# Antibody Fv swaps against a YozE SAM-like domain

The starting design was an antibody Fv that sat across the helices and connecting loops of its target, a YozE SAM-like domain-containing protein from Eubacteriales. All structures and binding effects here were computed, not measured.

Target sequence: MSDFMKWLYAHYIRPQLDAAPPDDYEMPLSLLEGELTSEMAADYEKAREFTAIHAFLLGLRTGRGLPL

Starting design: VH: QVELVQSGAEVKKPGESLKISCKGSGYNFNYYWFGWVRQAPGKGLEWMGIIFLYSGRTRYSPSFQGQVTISADKSISTAYLQWSSLKASDTAMYYCATKRVLRYRLDYWGQGTLVTVSS VL: DIALTQPASVSGSPGQSITISCTGTSSDTDGFDFVSWYQQHPGKAPKLMIYDVFQRSSGVSNRFSGSKSGNTASLTISGLQAEDEADYYCSSTDFSLHMTVFGGGTKLTVL

Co-folded model of the target and the binder:
């Protein structure tokens, strides 16, 4: 994970994801948050970062290949 | 527009019970945790605890565990803070504030409820 | 346990820039990825100004900015104005206790 991609996550990707309107998809996450230990919460945040960065890159590469 | 409206100011005597409320509007607050924050006169902000409105799951600050009860009625998007026996040291402004899942900030705050406990 | 230390007061003249510090007791520099800043005018509820270290809350002037270095977060207010006179609280999350922690607050005086 490059320093640039970590910067992009913090400054762009995460703010966009966190601004989404709430919906029923959030209910399981809210219940899960209540059960997390400190280690699990930290690991969840790392997994979220990894997944979001890689999905964003995949979307960018896919979009570059489309006539947009 | 998200709003948090708290119940009115209270003047109580030591030993009396009290239940104050915080009602949310503008969104479906079943997706939100409601936190309670105490501010004694001239002092800073103190975290008391939080409730997930939908499930009723609570977490208390160690300093307030066993001192207060946090509850909710999800059908009316309302969280409650209650004391079974008030002390003079409970005199403070009490704020409610909301947090959304896995966002580490308190986005919306109620106007506060002043609780005065004196003989 | 996380404790957050702020100076009791800071002051500045109109048009100047000032910085309010918030120092945690943890040696983990990543413990401050989720620092928030709240402004409180007398008799009013706190208002979220900055979250996640540097993100401005909706409607907050770009005169307000946040940063961190190690276990110290900073709130900077540029172009200081009279209405900026208020109490400022930093906050972080104690993941081990699943709770929010507030600093002791800083009174900003505009001279």

Numbering is sequential along each chain. Binder residues are marked heavy or light, and unmarked residues belong to the target.

CDR-H3 lay on an acidic surface, where heavy K99, R100 and R103 formed salt bridges among D18, E26 and E33. Heavy V101 and L102 lay against L29 and Y44 respectively. The other heavy loops covered much of P22 to E35, while the light chain met A10, H11, R14, P15 and the helix bearing E45. Each mutant was built on, and compared with, the baseline: the best design up to that point.

Mutant 1. Heavy Y32→E + heavy S55→T + light S96→M changed peripheral residues: the tyrosine had no consistent contact, and the serines grazed L31 and S38 respectively. The combination was predicted to be harmful. The Fv could no longer be placed reliably, which the sparse original contacts did not explain.

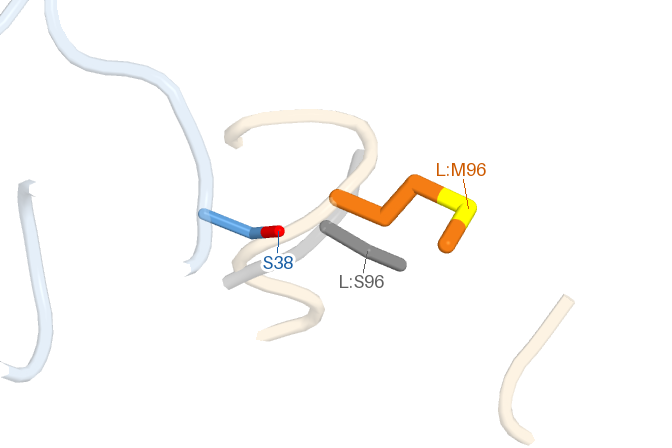
Light S96→M beside S38, with the old side chain in gray, the new one in orange and the target in blue. In every panel, a dashed line is a polar contact in that particular model; the discussion ignores those that don't recur across predictions.

Mutant 2. In heavy Y31→N + heavy Y32→V + light F34→Q, heavy Y31 had touched P22, D23 and M27 and hydrogen-bonded to D24. Its neighbour had no regular partner, and light F34 had rested on R14 and E45. These swaps were predicted to be harmless, and the baseline stayed. Heavy N31 hydrogen-bonded to S30 and the D23 backbone, heavy V32 reached P22, and light Q34 made no lasting contact. Gains and losses may have cancelled.

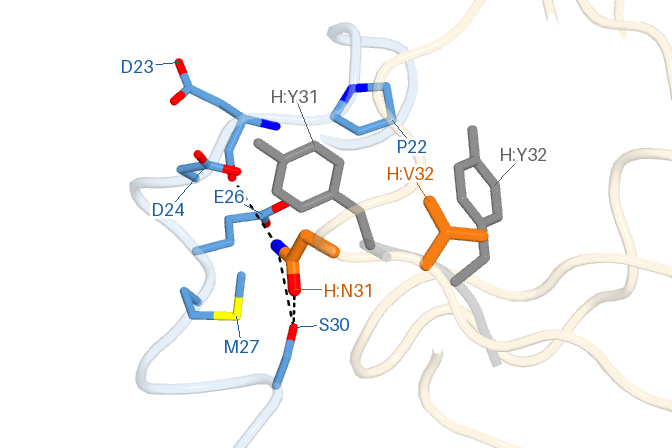
Heavy Y31→N + heavy Y32→V with P22, D23, D24, M27 and S30.

Mutant 3. Heavy R100→L + heavy R103→G + light Q55→L replaced a glutamine lying against P15 and two arginines, each bonded to E26 and the D18 backbone. The prediction was that this would be harmful. No dependable complex emerged, plausibly because the acidic patch had lost two complementary charges.

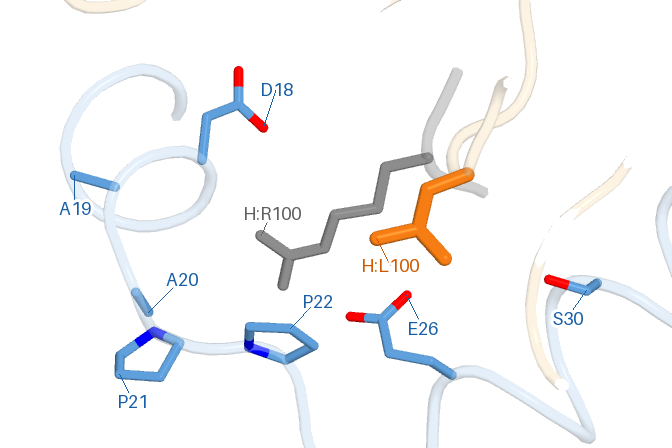
Heavy R100→L near D18, A20, P22 and E26.

Mutant 4. Heavy K99→H + heavy V101→N + light F95→S altered a lysine paired with E33, a valine against E26, L29, S30 and E33, and a ring on A41. Together they were predicted to be harmful, leaving the binding position uncertain. Losing a salt bridge and nonpolar surface could have been responsible, although no swap was isolated.

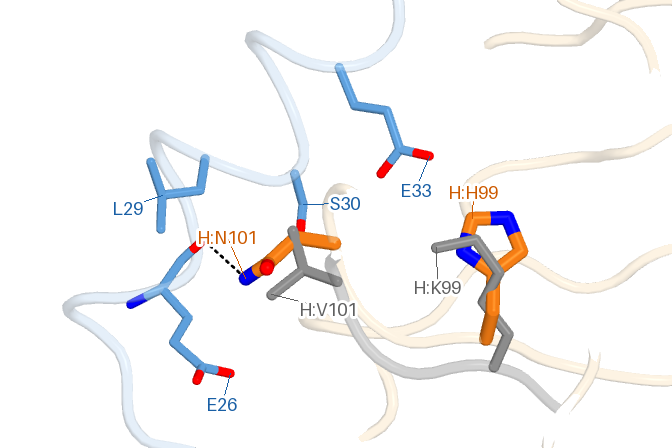
Heavy V101→N + heavy K99→H alongside E26, L29, S30 and E33.

Mutant 5. Heavy V101→H + heavy R105→Y changed the same valine and an arginine that only brushed D18. The pair was predicted to be harmless but was not kept. Heavy H101 still met E26, L29 and S30, and heavy Y105 stayed marginal, suggesting that both sites had room for a ring.

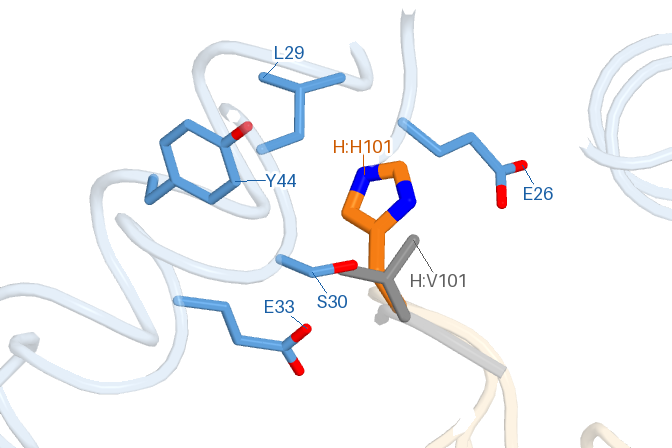
Heavy V101→H with E26, L29, S30, E33 and Y44.

Mutant 6. Light Q55→H replaced a CDR-L2 residue resting on P15. It was predicted to be harmless, leaving the baseline unchanged. The histidine kept P15, added H11 and hydrogen-bonded to the A10 backbone, but these extra contacts apparently counted for little.

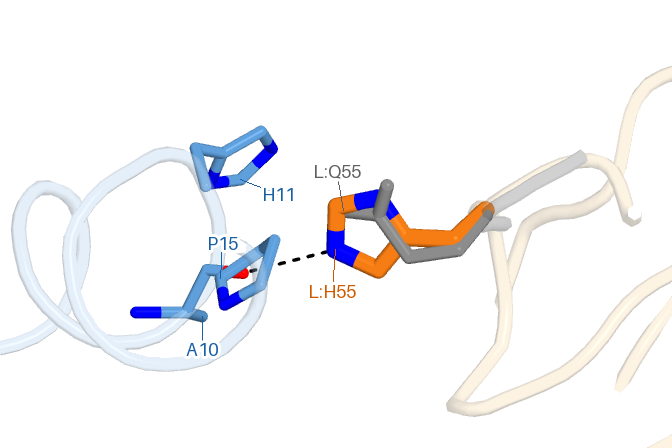
Light Q55→H next to A10, H11 and P15.

Mutant 7. Before heavy R100→Y + heavy R105→N, the first arginine had bonded to the D18 and A20 backbones, lain on P22 and paired with E26; the second had skimmed D18. This mutant was predicted to be harmful, and its placement was unresolved. Tyrosine probably could not reproduce arginine's combination of charge and multiple hydrogen-bond donors.

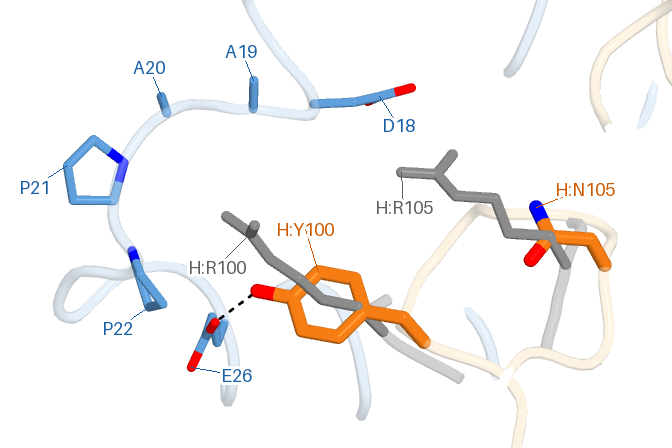
Heavy R100→Y + heavy R105→N near D18, A20, P22 and E26.

Mutant 8. Heavy Y31→K + heavy R100→F changed two residues that shared P22 and bonded to D24 and E26 respectively. A harmful effect was predicted, with no well-defined complex. One reading is that a lysine added in CDR-H1 could not substitute for the precisely placed arginine, though losing the tyrosine may also have mattered.

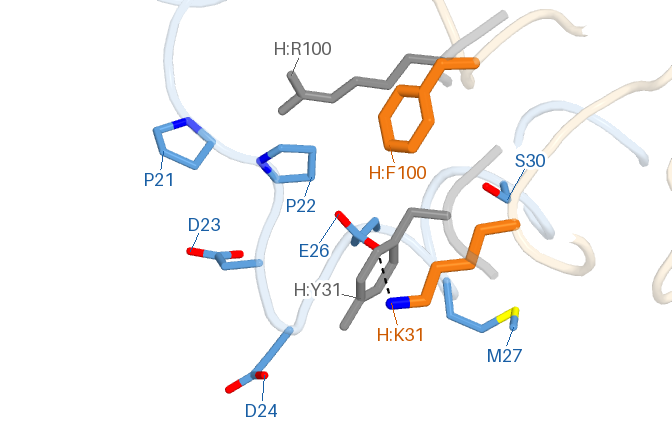
Heavy Y31→K + heavy R100→F with P22, D23, D24, E26 and M27.

Mutant 9. Heavy F52→W + heavy R100→L + light F34→E involved a ring on M27, S30 and L31, the arginine paired with E26, and a ring on R14 and E45. The set was predicted to be severely harmful. No trustworthy contacts could be read, but crowding by tryptophan or repulsion from E45 might have compounded the arginine's loss.

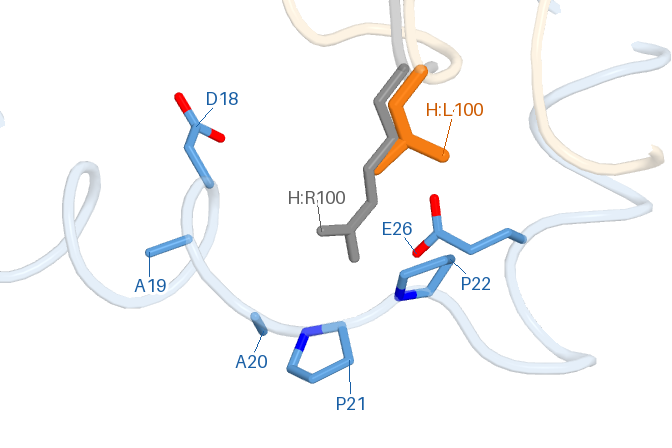
Heavy R100→L beside the target's D18 to P22 stretch and E26.

Mutant 10. Heavy L102→F enlarged a side chain that touched E33 and Y44 while its backbone hydrogen-bonded to R14 and E33. The swap was predicted to be helpful and entered the baseline. Phenylalanine preserved those interactions and also reached L29, L32 and L36. The ring probably filled a hydrophobic pocket that leucine had only partly occupied.

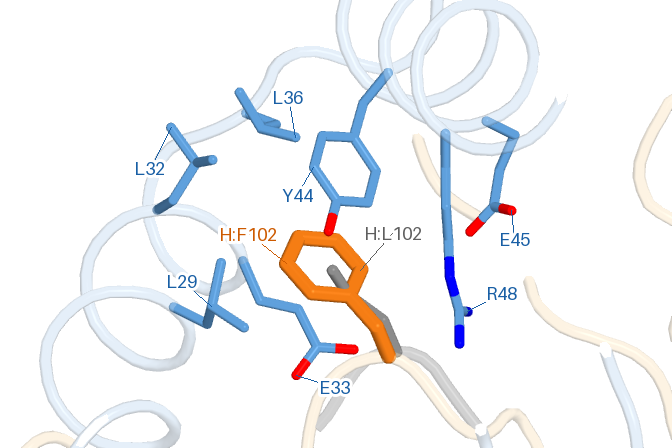
Heavy L102→F among L29, L32, E33, L36 and Y44.

Mutant 11. Heavy F102→L + light Q55→N changed that pocket residue and a glutamine that now bonded to the A10 backbone as well as touching P15. Predicted to be harmful, the pair was discarded. Leucine lost L29, L32 and L36, and the shorter asparagine scarcely reached its neighbours. This fitted the pocket explanation, although the light swap could have contributed.

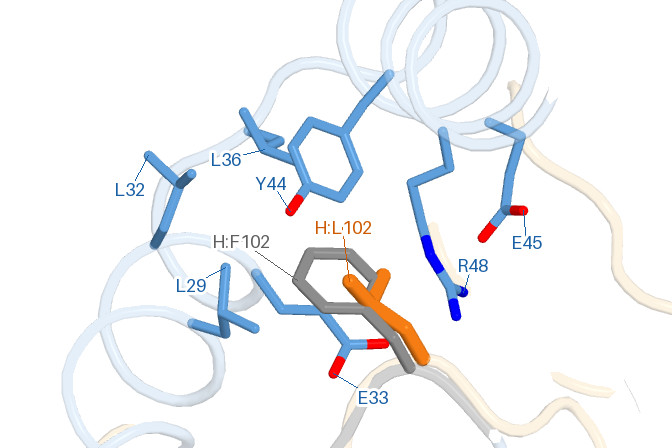
Heavy F102→L among L29, L32, E33, L36 and Y44.

Mutant 12. Heavy Y31→L + heavy R105→S + light Q55→M replaced a tyrosine spread over P22, D23, D24, E26 and M27, an arginine just reaching D18, and the glutamine at A10 and P15. The result was predicted to be very harmful, with no reliable binding arrangement. Loss of side-chain hydrogen bonds to D24 and A10 was a possible cause, but the size of the effect remained unexplained.

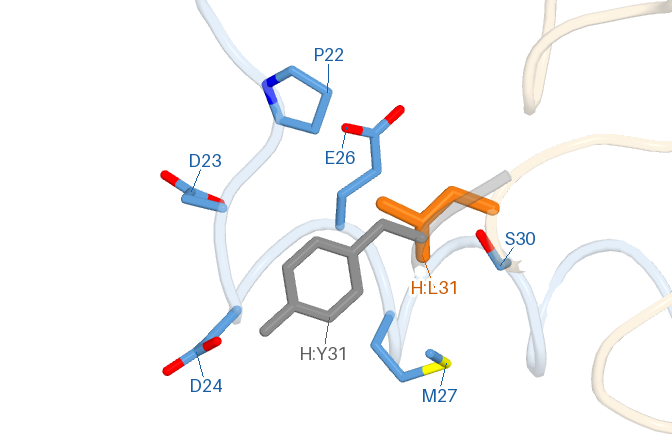
Heavy Y31→L near P22, D23, D24, E26 and M27.

Mutant 13. In heavy Y32→M + heavy G56→S, the tyrosine had glanced off P22 and the glycine had no persistent contact. The two were predicted to be helpful, and both were carried forward. Neither new residue engaged the target consistently, so direct contacts did not explain the gain. Nearby, heavy F52 regained L31 and heavy R57 bonded to the G34 backbone while some other contacts lapsed, perhaps reflecting a shift of the loops.

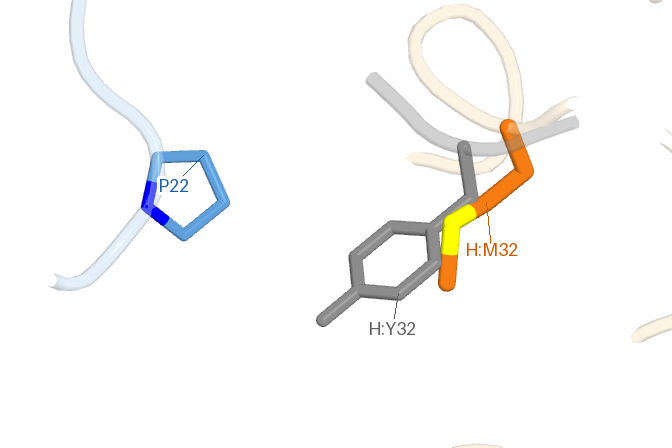
Heavy Y32→M with P22.

Mutant 14. Heavy V101→P + light F34→Y + light H98→L changed the valine along E26, L29, S30 and E33, the ring on R14 and E45, and a histidine now bonded to the backbone of L36, T37 and S38. This combination became the baseline, having been predicted to be helpful. Proline retained E26, L29 and S30, tyrosine kept R14, and leucine lay on T37 and S38 without the hydrogen bonds. Elsewhere, heavy F102 recovered L32 and heavy R103 paired with E26. Proline may have stiffened CDR-H3 in a suitable shape, but the credit could not be divided.

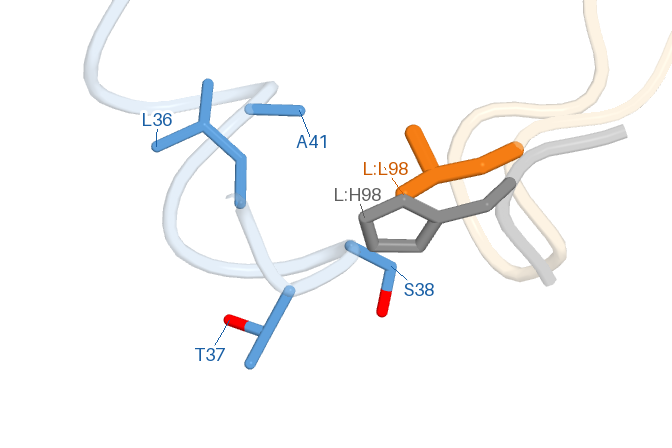
Light H98→L beside L36, T37, S38 and A41.

Mutant 15. Heavy F102→G removed the side chain lying against L29, L32, E33, L36 and Y44. It was predicted to be harmful and was not adopted. Backbone hydrogen bonds to R14, E33 and R48 survived while the packing vanished, suggesting that the ring itself contributed.

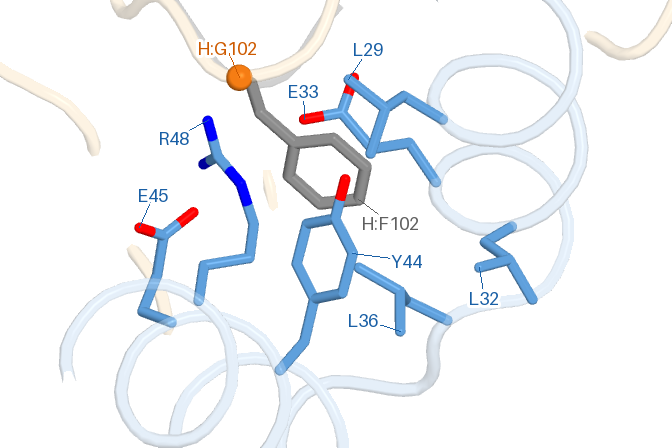
Heavy F102→G with L29, L32, E33, L36, Y44 and R48.

The best design overall was mutant 14, carrying heavy Y32→M + G56→S + V101→P + L102→F and light F34→Y + H98→L. It was predicted to be far better than the start, with moderate confidence in its modelled interface.

Final design: VH: QVELVQSGAEVKKPGESLKISCKGSGYNFNYMWFGWVRQAPGKGLEWMGIIFLYSSRTRYSPSFQGQVTISADKSISTAYLQWSSLKASDTAMYYCATKRPFRYRLDYWGQGTLVTVSS VL: DIALTQPASVSGSPGQSITISCTGTSSDTDGFDYVSWYQQHPGKAPKLMIYDVFQRSSGVSNRFSGSKSGNTASLTISGLQAEDEADYYCSSTDFSLLMTVFGGGTKLTVL

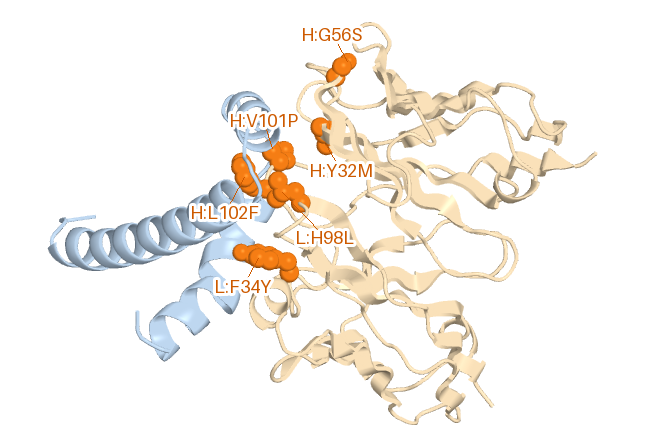
The final complex, with the target in pale blue, the binder in pale orange and side chains that differ from the start as orange spheres.

For this target, the predictions favored a hydrophobic anchor flanked by positive charge. The clearest preference was at heavy 102, where phenylalanine outdid leucine and glycine in the pocket of L29, L32, L36 and Y44. Around it, they favored keeping heavy K99, R100 and R103 opposite D18, E26 and E33. Replacing these is best avoided: every mutant that did so was predicted to be harmful, although each included other swaps.

Heavy 101 accepted valine, histidine or proline against E26, L29 and S30. Aromatic heavy Y31, F52 and Y54 covered M27; at heavy 31, hydrogen-bonding asparagine was tolerated, whereas lysine and leucine appeared only in unfavorable combinations. Light 55 took glutamine or histidine about equally well. The other retained swaps were supported only as groups, so the predictions favored carrying each group intact.